A phenylalanine on an exposed helix, with a glycine beside it, marked the centre of the site on the target, a stress responsive alpha-beta barrel domain-containing protein from Microbacteriaceae. The starting design, a 94-residue minibinder, faced this site with its first and fourth helices and nearby loops.

Target sequence: MTIRHVVAWKLNAVDSVQHAEHREQIAKALLDLLPLIPEIESMSVGKNSLFPKDNFDLVLIADYPDVEALNTYIEHPEHRRVAGFIRSLVRERACVDFEL

Starting design: QNNAGLSLSEQIQEFIEFLENVIEGMKKYAGPKLKDNIKLAKQLVKAFKKRDRKEVIRIIREMEAKGQSIAIQVVKYARESPEFGKFVEPLLNQ

The two are predicted to dock like this:
């Protein structure tokens, strides 16, 4: 069964220019995984545009054909580098994984 | 993430691997824009490898003062990793 992987982040940047730059860098790093990791069926990255005081800043929505594919993605060396980069720029992370 | 079953050495090694992935990611995706972050992260890896507690704490406080997210990640990892938490305990007070 297809697994939908949803991850949201709150960035740590205090400066609005730096915040926008970091968000762009994270989005690009995530989307660059798509051609590198065939287990990803689809991937989209959303940038928060409303209620910045209440909302997280960035969301990944990606689909994988099964749990094994998701686990392969999680452990993939390129994903681990992107995850490390993201963690260098964020203060909070939330994740939900569910079957479609 | 729960690391309660790991030794201090295993918890430190796990955090070193995290830091090495962070460094590689910063180099690949930000390069010179994060050169100071990369420099401090490399120093932190060396301090952890030497088990130099005072140097680890000094670097993390410098990271915190500069608003670097690695300092946040240290505190989060310490709360899930009891032996690591004892090692960096001064950073967890108040």
């Amino acid at each position: 069964m297809t697994i939908r992987h949803v991850v949201a982040w709150k960035l740590n940047a205090v400066d609005s220019v730096q915040h926008a730059e970091h968000r762009e860098q994270i989005a690009k790093a995530l989307l660059d995984l798509l051609p590198l990791i065939p287990e990803i069926e689809s991937m989209s990255v959303g940038k928060n545009s409303l209620f910045p005081k209440d909302n997280f800043d960035l969301v990944l929505i990606a689909d994988y054909p099964d749990v094994e594919a998701l686990n392969t993605y999680i452990e993939h060396p390129e994903h681990r580098r992107v995850a490390g980069f993201i963690r260098s720029l964020v203060r909070e992370r939330a994740c939900v994984d569910f079957e479609l | 993430q729960n690391n309660a079953g790991l030794s201090l050495s295993e918890q430190i090694q796990e955090f070193i691997e995290f830091l090495e992935n962070v460094i590689e990611g910063m180099k690949k995706y930000a390069g010179p824009k994060l050169k100071d972050n990369i420099k401090l992260a490399k120093q932190l890896v060396k301090a952890f490898k030497k088990r130099d507690r005072k140097e680890v704490i000094r670097i993390i406080r410098e990271m915190e003062a500069k608003g670097q997210s690695i300092a946040i990640q240290v505190v989060k990892y310490a709360r899930e990793s009891p032996e690591f938490g004892k090692f960096v305990e001064p950073l967890l007070n108040q």

All structures described here, and every gain, loss or lack of change, were computed rather than measured. Each variant was made from, and compared with, the best design up to that point, called the working design.

## Variant 1: Ser69 to Trp

The first variant had tryptophan in place of Ser69, on the binder's fourth helix. The serine had hydrogen-bonded to the target's Asn12 and to the backbone of Ser88 and Val90, while resting against Ser88 and Leu89. The variant was predicted to bind far worse. It could not be placed reliably on the target, probably because the indole was too large for a position so near the target's backbone.

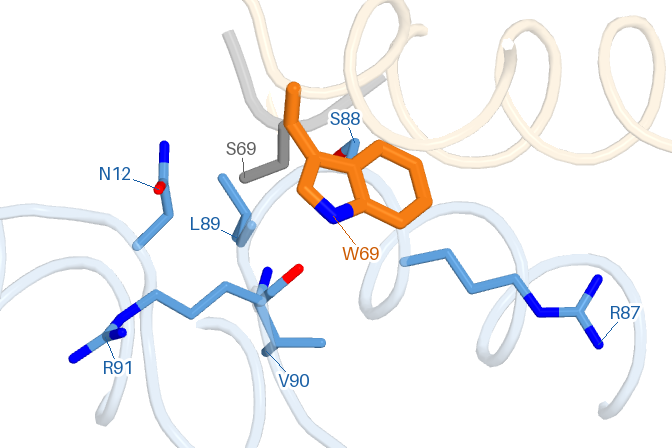
Tryptophan (orange) in place of the binder's Ser69 (gray), with target residues in blue, including Asn12, Ser88, Leu89 and Val90. Dashes in these pictures mark polar contacts in a single prediction; a bond that most other predictions lack is treated as absent in the text.

## Variant 2: Phe18 to Tyr

Tyrosine was tried in place of Phe18, a residue of the binder's first helix that lay against the target's Arg87. The predicted effect was strongly negative, and no dependable model of the complex emerged. Tyrosine adds only a hydroxyl, so the tip of the ring may have lacked room or a partner for a polar group.

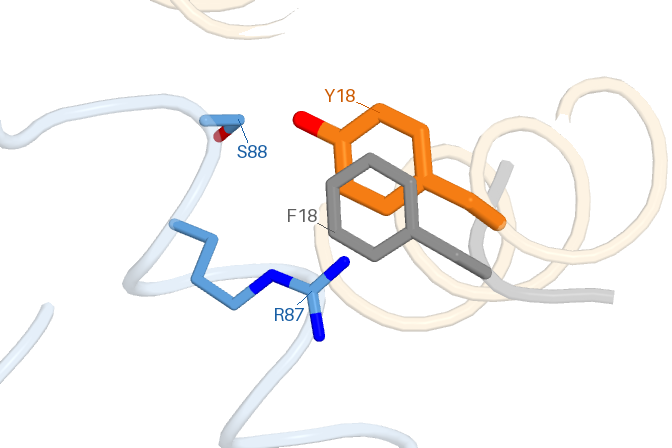
Tyrosine in place of the binder's Phe18, with target residues Arg87 and Ser88.

## Variant 3: Tyr29 to Phe

Phenylalanine in place of Tyr29 removed the hydroxyl from a first-helix ring that covered the target's Ala29, Val82 and Phe85. The substitution was predicted to be harmless, but brought no advantage and was not kept. The new ring retained those contacts and also reached the target's Arg81, suggesting that the ring mattered more than its hydroxyl.

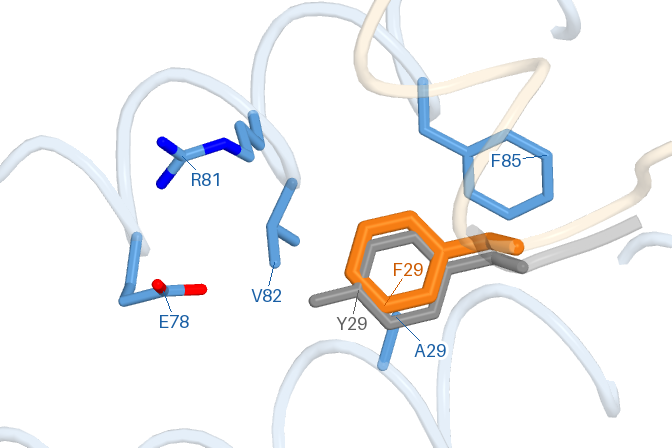
Phenylalanine in place of the binder's Tyr29, with target residues Ala29, Glu78, Arg81, Val82 and Phe85.

## Variant 4: Ser69 to Ile

This variant carried isoleucine in place of Ser69, the binder's hydrogen-bonding partner for the target's Asn12, Ser88 and Val90. It ranked far lower than the working design and had no convincing bound arrangement. Isoleucine is smaller than tryptophan, but it branches next to the backbone and was probably still too bulky.

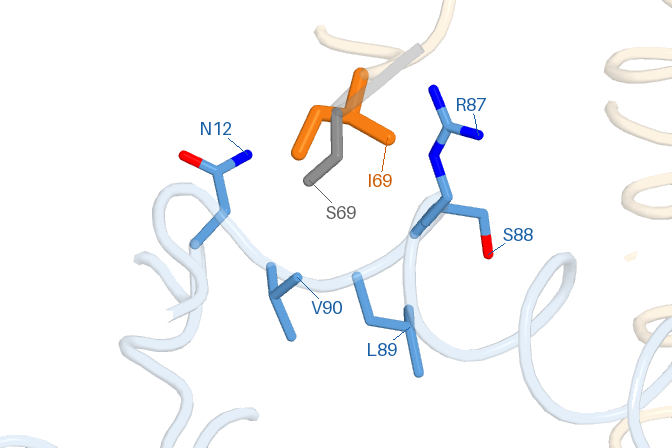
Isoleucine in place of the binder's Ser69, with the target's Asn12 and Arg87 through Val90.

## Variant 5: Ile72 to Lys

Lysine was introduced in place of Ile72, which leaned from the binder's fourth helix onto the target's Arg91. The result was expected to be a much weaker binder, and its position on the target was uncertain. A likely reason was that nonpolar packing against the arginine had been exchanged for a charge that would repel it.

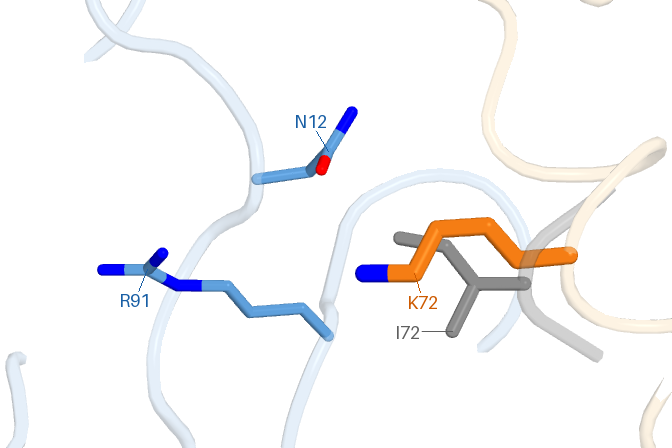
Lysine in place of the binder's Ile72, with target residues Asn12 and Arg91.

## Variant 6: Tyr29 to Val

Valine in place of Tyr29 changed the binder side chain that met the target's Ala29, Val82 and Phe85. This was predicted to be very harmful, leaving no trustworthy complex to inspect. Since phenylalanine had been tolerated, hydrophobic character alone seemed insufficient, and valine was probably too short to span the patch.

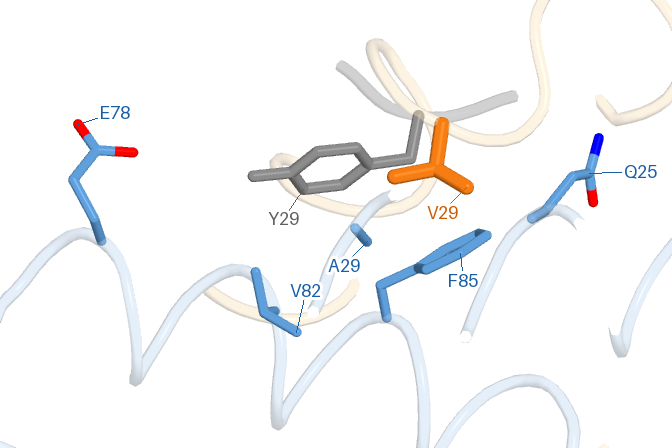
Valine in place of the binder's Tyr29, overlaid on the earlier design's pose, with target residues including Ala29, Val82 and Phe85.

## Variant 7: Gly25 to Tyr

The binder's first helix received tyrosine in place of Gly25, which had only grazed the target's Arg81 and Phe85. The variant ranked far lower, and its contacts could not be assigned with confidence. The binder and target helices may have passed too close at this point to admit a large ring.

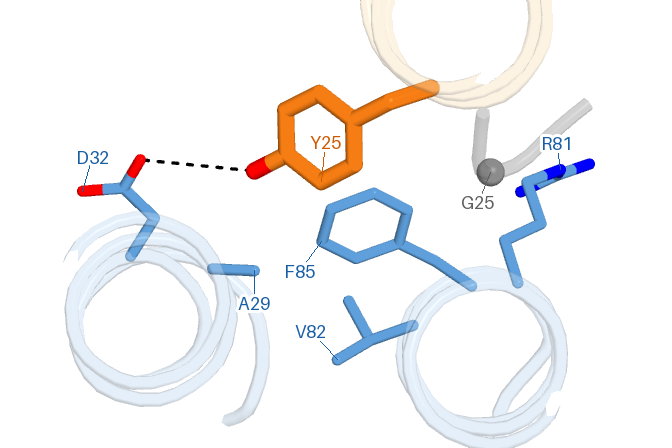
Tyrosine in place of the binder's Gly25, with target residues including Arg81, Val82 and Phe85.

## Variant 8: Ala30 to Gly

In the loop after the binder's first helix, glycine was put in place of Ala30, which had rested on the target's Phe85. The variant was predicted to bind better and became the working design. Gly30 only brushed the target's Gln25 and Phe85, but the binder's Leu34 now lay against Phe85. Removing the methyl group may have given the loop the space or flexibility to settle around that ring.

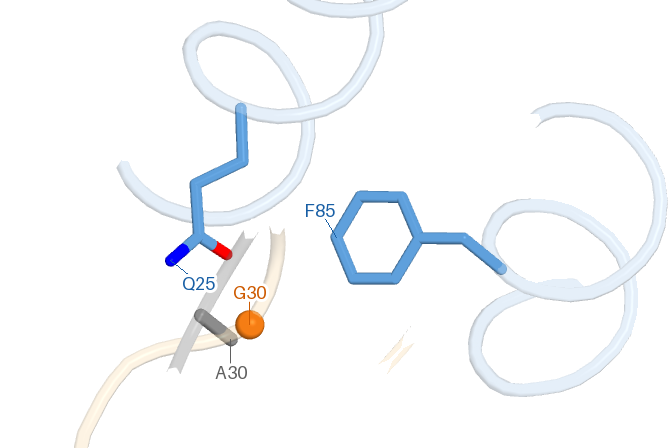
Glycine in place of the binder's Ala30, with target residues Gln25 and Phe85.

## Variant 9: Ser69 to Ala

Alanine in place of Ser69 took the hydroxyl from the binder residue that had hydrogen-bonded to the target's Asn12, Ser88 and Val90. The predicted effect was positive, and Ala69 was carried forward with Gly30. The alanine fitted against the target's Asn12, Ser88 and Leu89, and the binder's Ile70 gained contact with Ser88. The serine's hydrogen bonds may not have repaid the cost of removing its hydroxyl from water, whereas a methyl group could fill the small space without that cost.

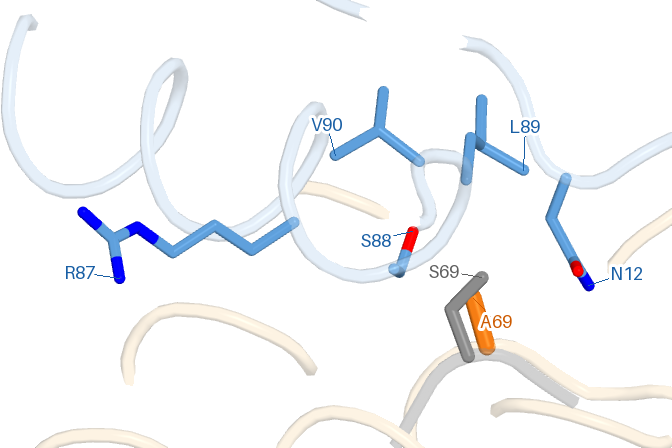
Alanine in place of the binder's Ser69, with the target's Asn12 and Arg87 through Val90.

## Variant 10: Ala69 to Gln

Glutamine was tested in place of Ala69, the binder residue now nestled among the target's Asn12, Ser88 and Leu89. This design was expected to be a far weaker binder, and it found no well-defined position on the target. As with tryptophan and isoleucine, size was the likely obstacle, despite the amide's capacity for hydrogen bonds.

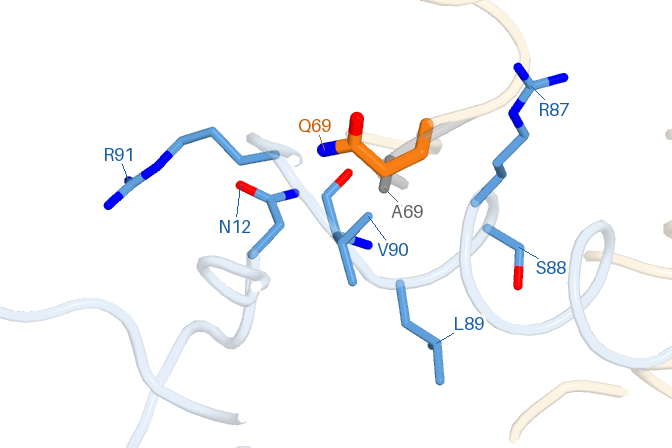
Glutamine in place of the binder's Ala69, with the target's Asn12 and Arg87 through Arg91.

## Variant 11: Lys33 to Phe

Phenylalanine in place of Lys33 altered a binder loop residue that lay along the target's Glu21 and formed a salt bridge with it. The substitution was predicted to be highly harmful. The ring made only glancing contact with the target's Glu21 and Gln25, so the loss of the salt bridge probably went uncompensated. Elsewhere, the binder's Asn21 gained a hydrogen bond to the backbone of the target's Arg80. However, the binder's Glu24 lost its packing against the target's Arg81, its Lys28 and Tyr29 lost contacts with the target's Glu78, and Lys28 came near the like charge of Arg81.

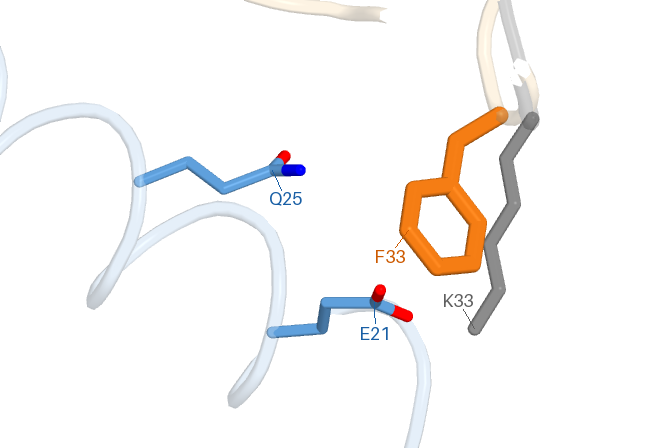
Phenylalanine in place of the binder's Lys33, with target residues Glu21 and Gln25.

## Variant 12: Glu24 to Leu

Leucine stood in place of Glu24, which had touched the target's Arg81 from the binder's first helix. The variant ranked about level with the working design and was not adopted. Leucine also lay against Arg81, although the binder's Lys28 lost its packing with the target's Glu78. A negative charge therefore appeared dispensable at position 24.

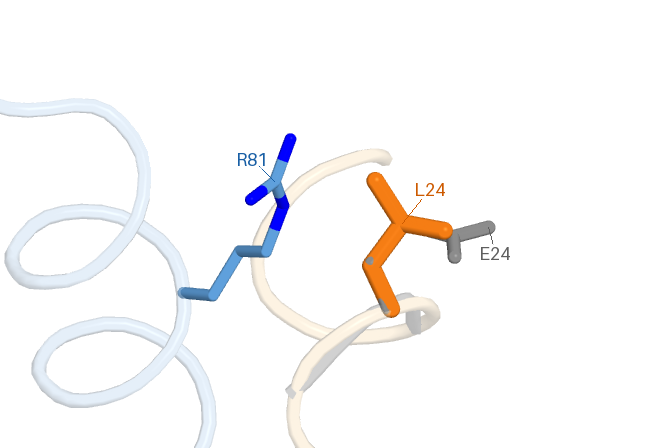
Leucine in place of the binder's Glu24, with the target's Arg81.

## Variant 13: Ala69 to Gly

Glycine in place of Ala69 removed the binder side chain beside the target's Asn12, Ser88 and Leu89. The variant was predicted to bind much worse. Gly69 made a main-chain hydrogen bond with the target's Ser88, and the binder's Asn21 bonded to the backbone of the target's Arg80. Meanwhile, the binder's Gln73 lost its hydrogen bonds to the target's backbone at Arg87 and Val90, and its Lys28 lost packing with the target's Glu78. The methyl group had probably both filled the space and steadied the fourth helix, since alanine favors helices and glycine loosens them.

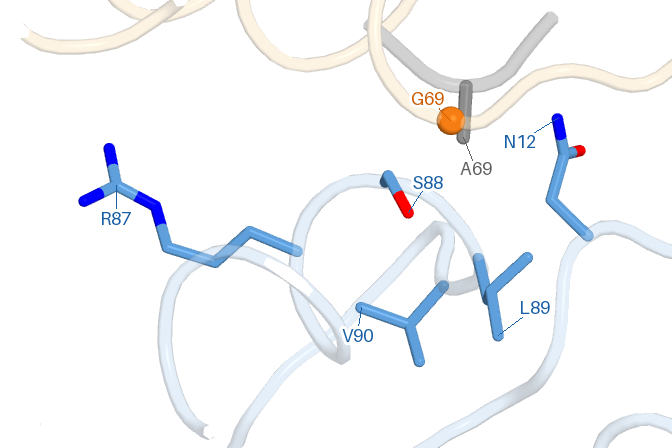
Glycine in place of the binder's Ala69, with the target's Asn12 and Arg87 through Val90.

## Variant 14: Val22 to Ala

Alanine was put in place of Val22, where the binder's first helix pressed on the target's Gly84. This was predicted to be helpful, and Ala22 joined Gly30 and Ala69 in the working design. Alanine kept the Gly84 contact, while the binder's Phe18, Asn21 and Met26 gained contacts with the target's Gly84, Arg81 and Phe85, respectively. The smaller side chain probably let the helices sit closer. That apparently outweighed contacts lost by the binder's Lys28 and Tyr29 with the target's Glu78, and by its Ala69 with the target's Ser88.

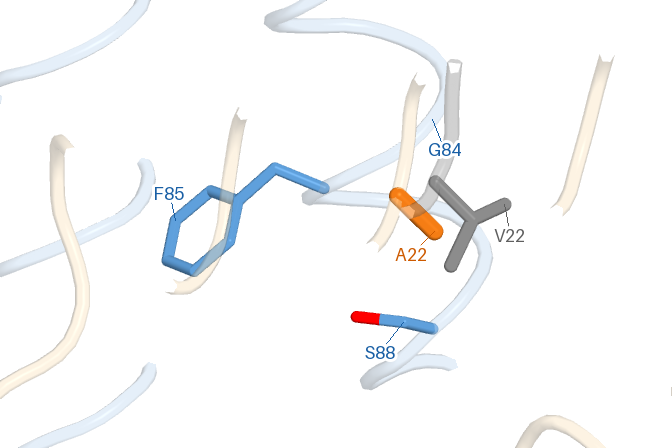
Alanine in place of the binder's Val22, with target residues Gly84, Phe85 and Ser88.

## Variant 15: Met26 to Leu

Leucine in place of Met26 changed a first-helix residue that spanned the target's Phe85 and Ser88. The predicted effect was neutral, and methionine stayed. Leucine held on to Phe85 but not Ser88, while the binder's Leu34 reached the target's His22. Either nonpolar side chain seemed able to cover Phe85 adequately.

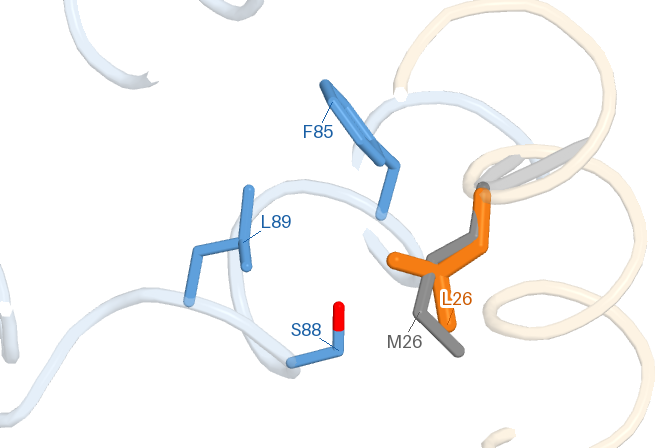
Leucine in place of the binder's Met26, with target residues Phe85, Ser88 and Leu89.

## Variant 16: Ala22 to Gln

Glutamine was introduced in place of Ala22, the binder residue seated over the target's Gly84. The variant ranked far lower. Glutamine touched the target's Gly84, Arg87 and Ser88 and hydrogen-bonded to the Ser88 backbone, and the binder's Tyr29 reached the target's Arg81. However, the binder's Phe18 left Gly84, and its Asn21 traded packing against the target's Arg80 and Arg81 for hydrogen bonds to the target's backbone. Despite its added contacts, the longer side chain probably disturbed the close fit of the helices.

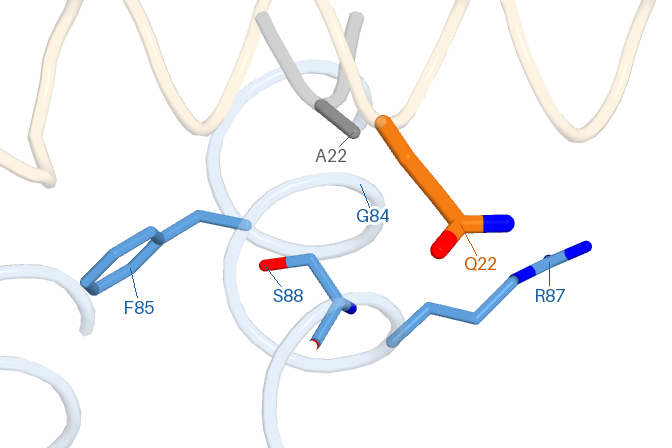
Glutamine in place of the binder's Ala22, with target residues Gly84, Phe85, Arg87 and Ser88.

## The final design and the target's preferences

The best design overall was variant 14, which combined alanine in place of Val22, glycine in place of Ala30 and alanine in place of Ser69. It ranked far higher than the starting design, and its interface was predicted with confidence.

Final design: QNNAGLSLSEQIQEFIEFLENAIEGMKKYGGPKLKDNIKLAKQLVKAFKKRDRKEVIRIIREMEAKGQAIAIQVVKYARESPEFGKFVEPLLNQ

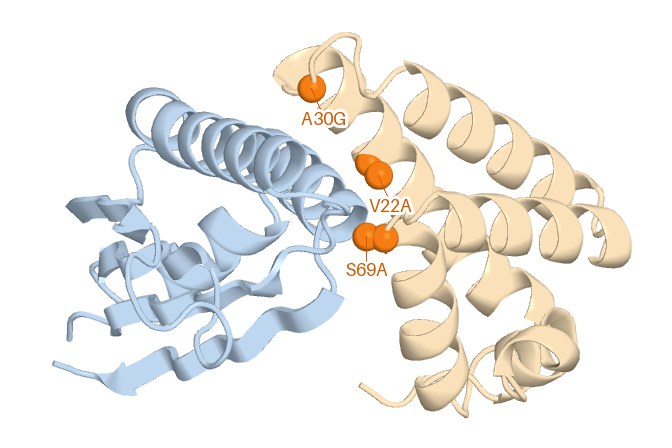
The whole final complex, with the target in pale blue, the binder in pale orange and the side chains that differ from the start as orange spheres.

The predictions favored small binder residues where the two proteins came closest: alanine at 22 over the target's Gly84, glycine at 25 and 30 beside its Phe85, and alanine at 69 against its Asn12 and Leu89. Around these, they favored larger nonpolar side chains: phenylalanine at 18 on the target's Arg87, methionine or leucine at 26 on its Phe85, an aromatic ring at 29 across its Ala29, Val82 and Phe85, and isoleucine at 72 on its Arg91. The preferred polar contacts were Lys33 paired with the target's Glu21 and, on indirect evidence, Gln73 bonded to the target's backbone, while position 24 accepted either glutamate or leucine.

The predictions argued against bulky side chains at binder positions 22, 25 and 69, a ring hydroxyl at 18, a positive charge at 72 and an aromatic ring at 33. They also set a limit on shrinking side chains, since valine at 29 and glycine at 69 were both strongly disfavored.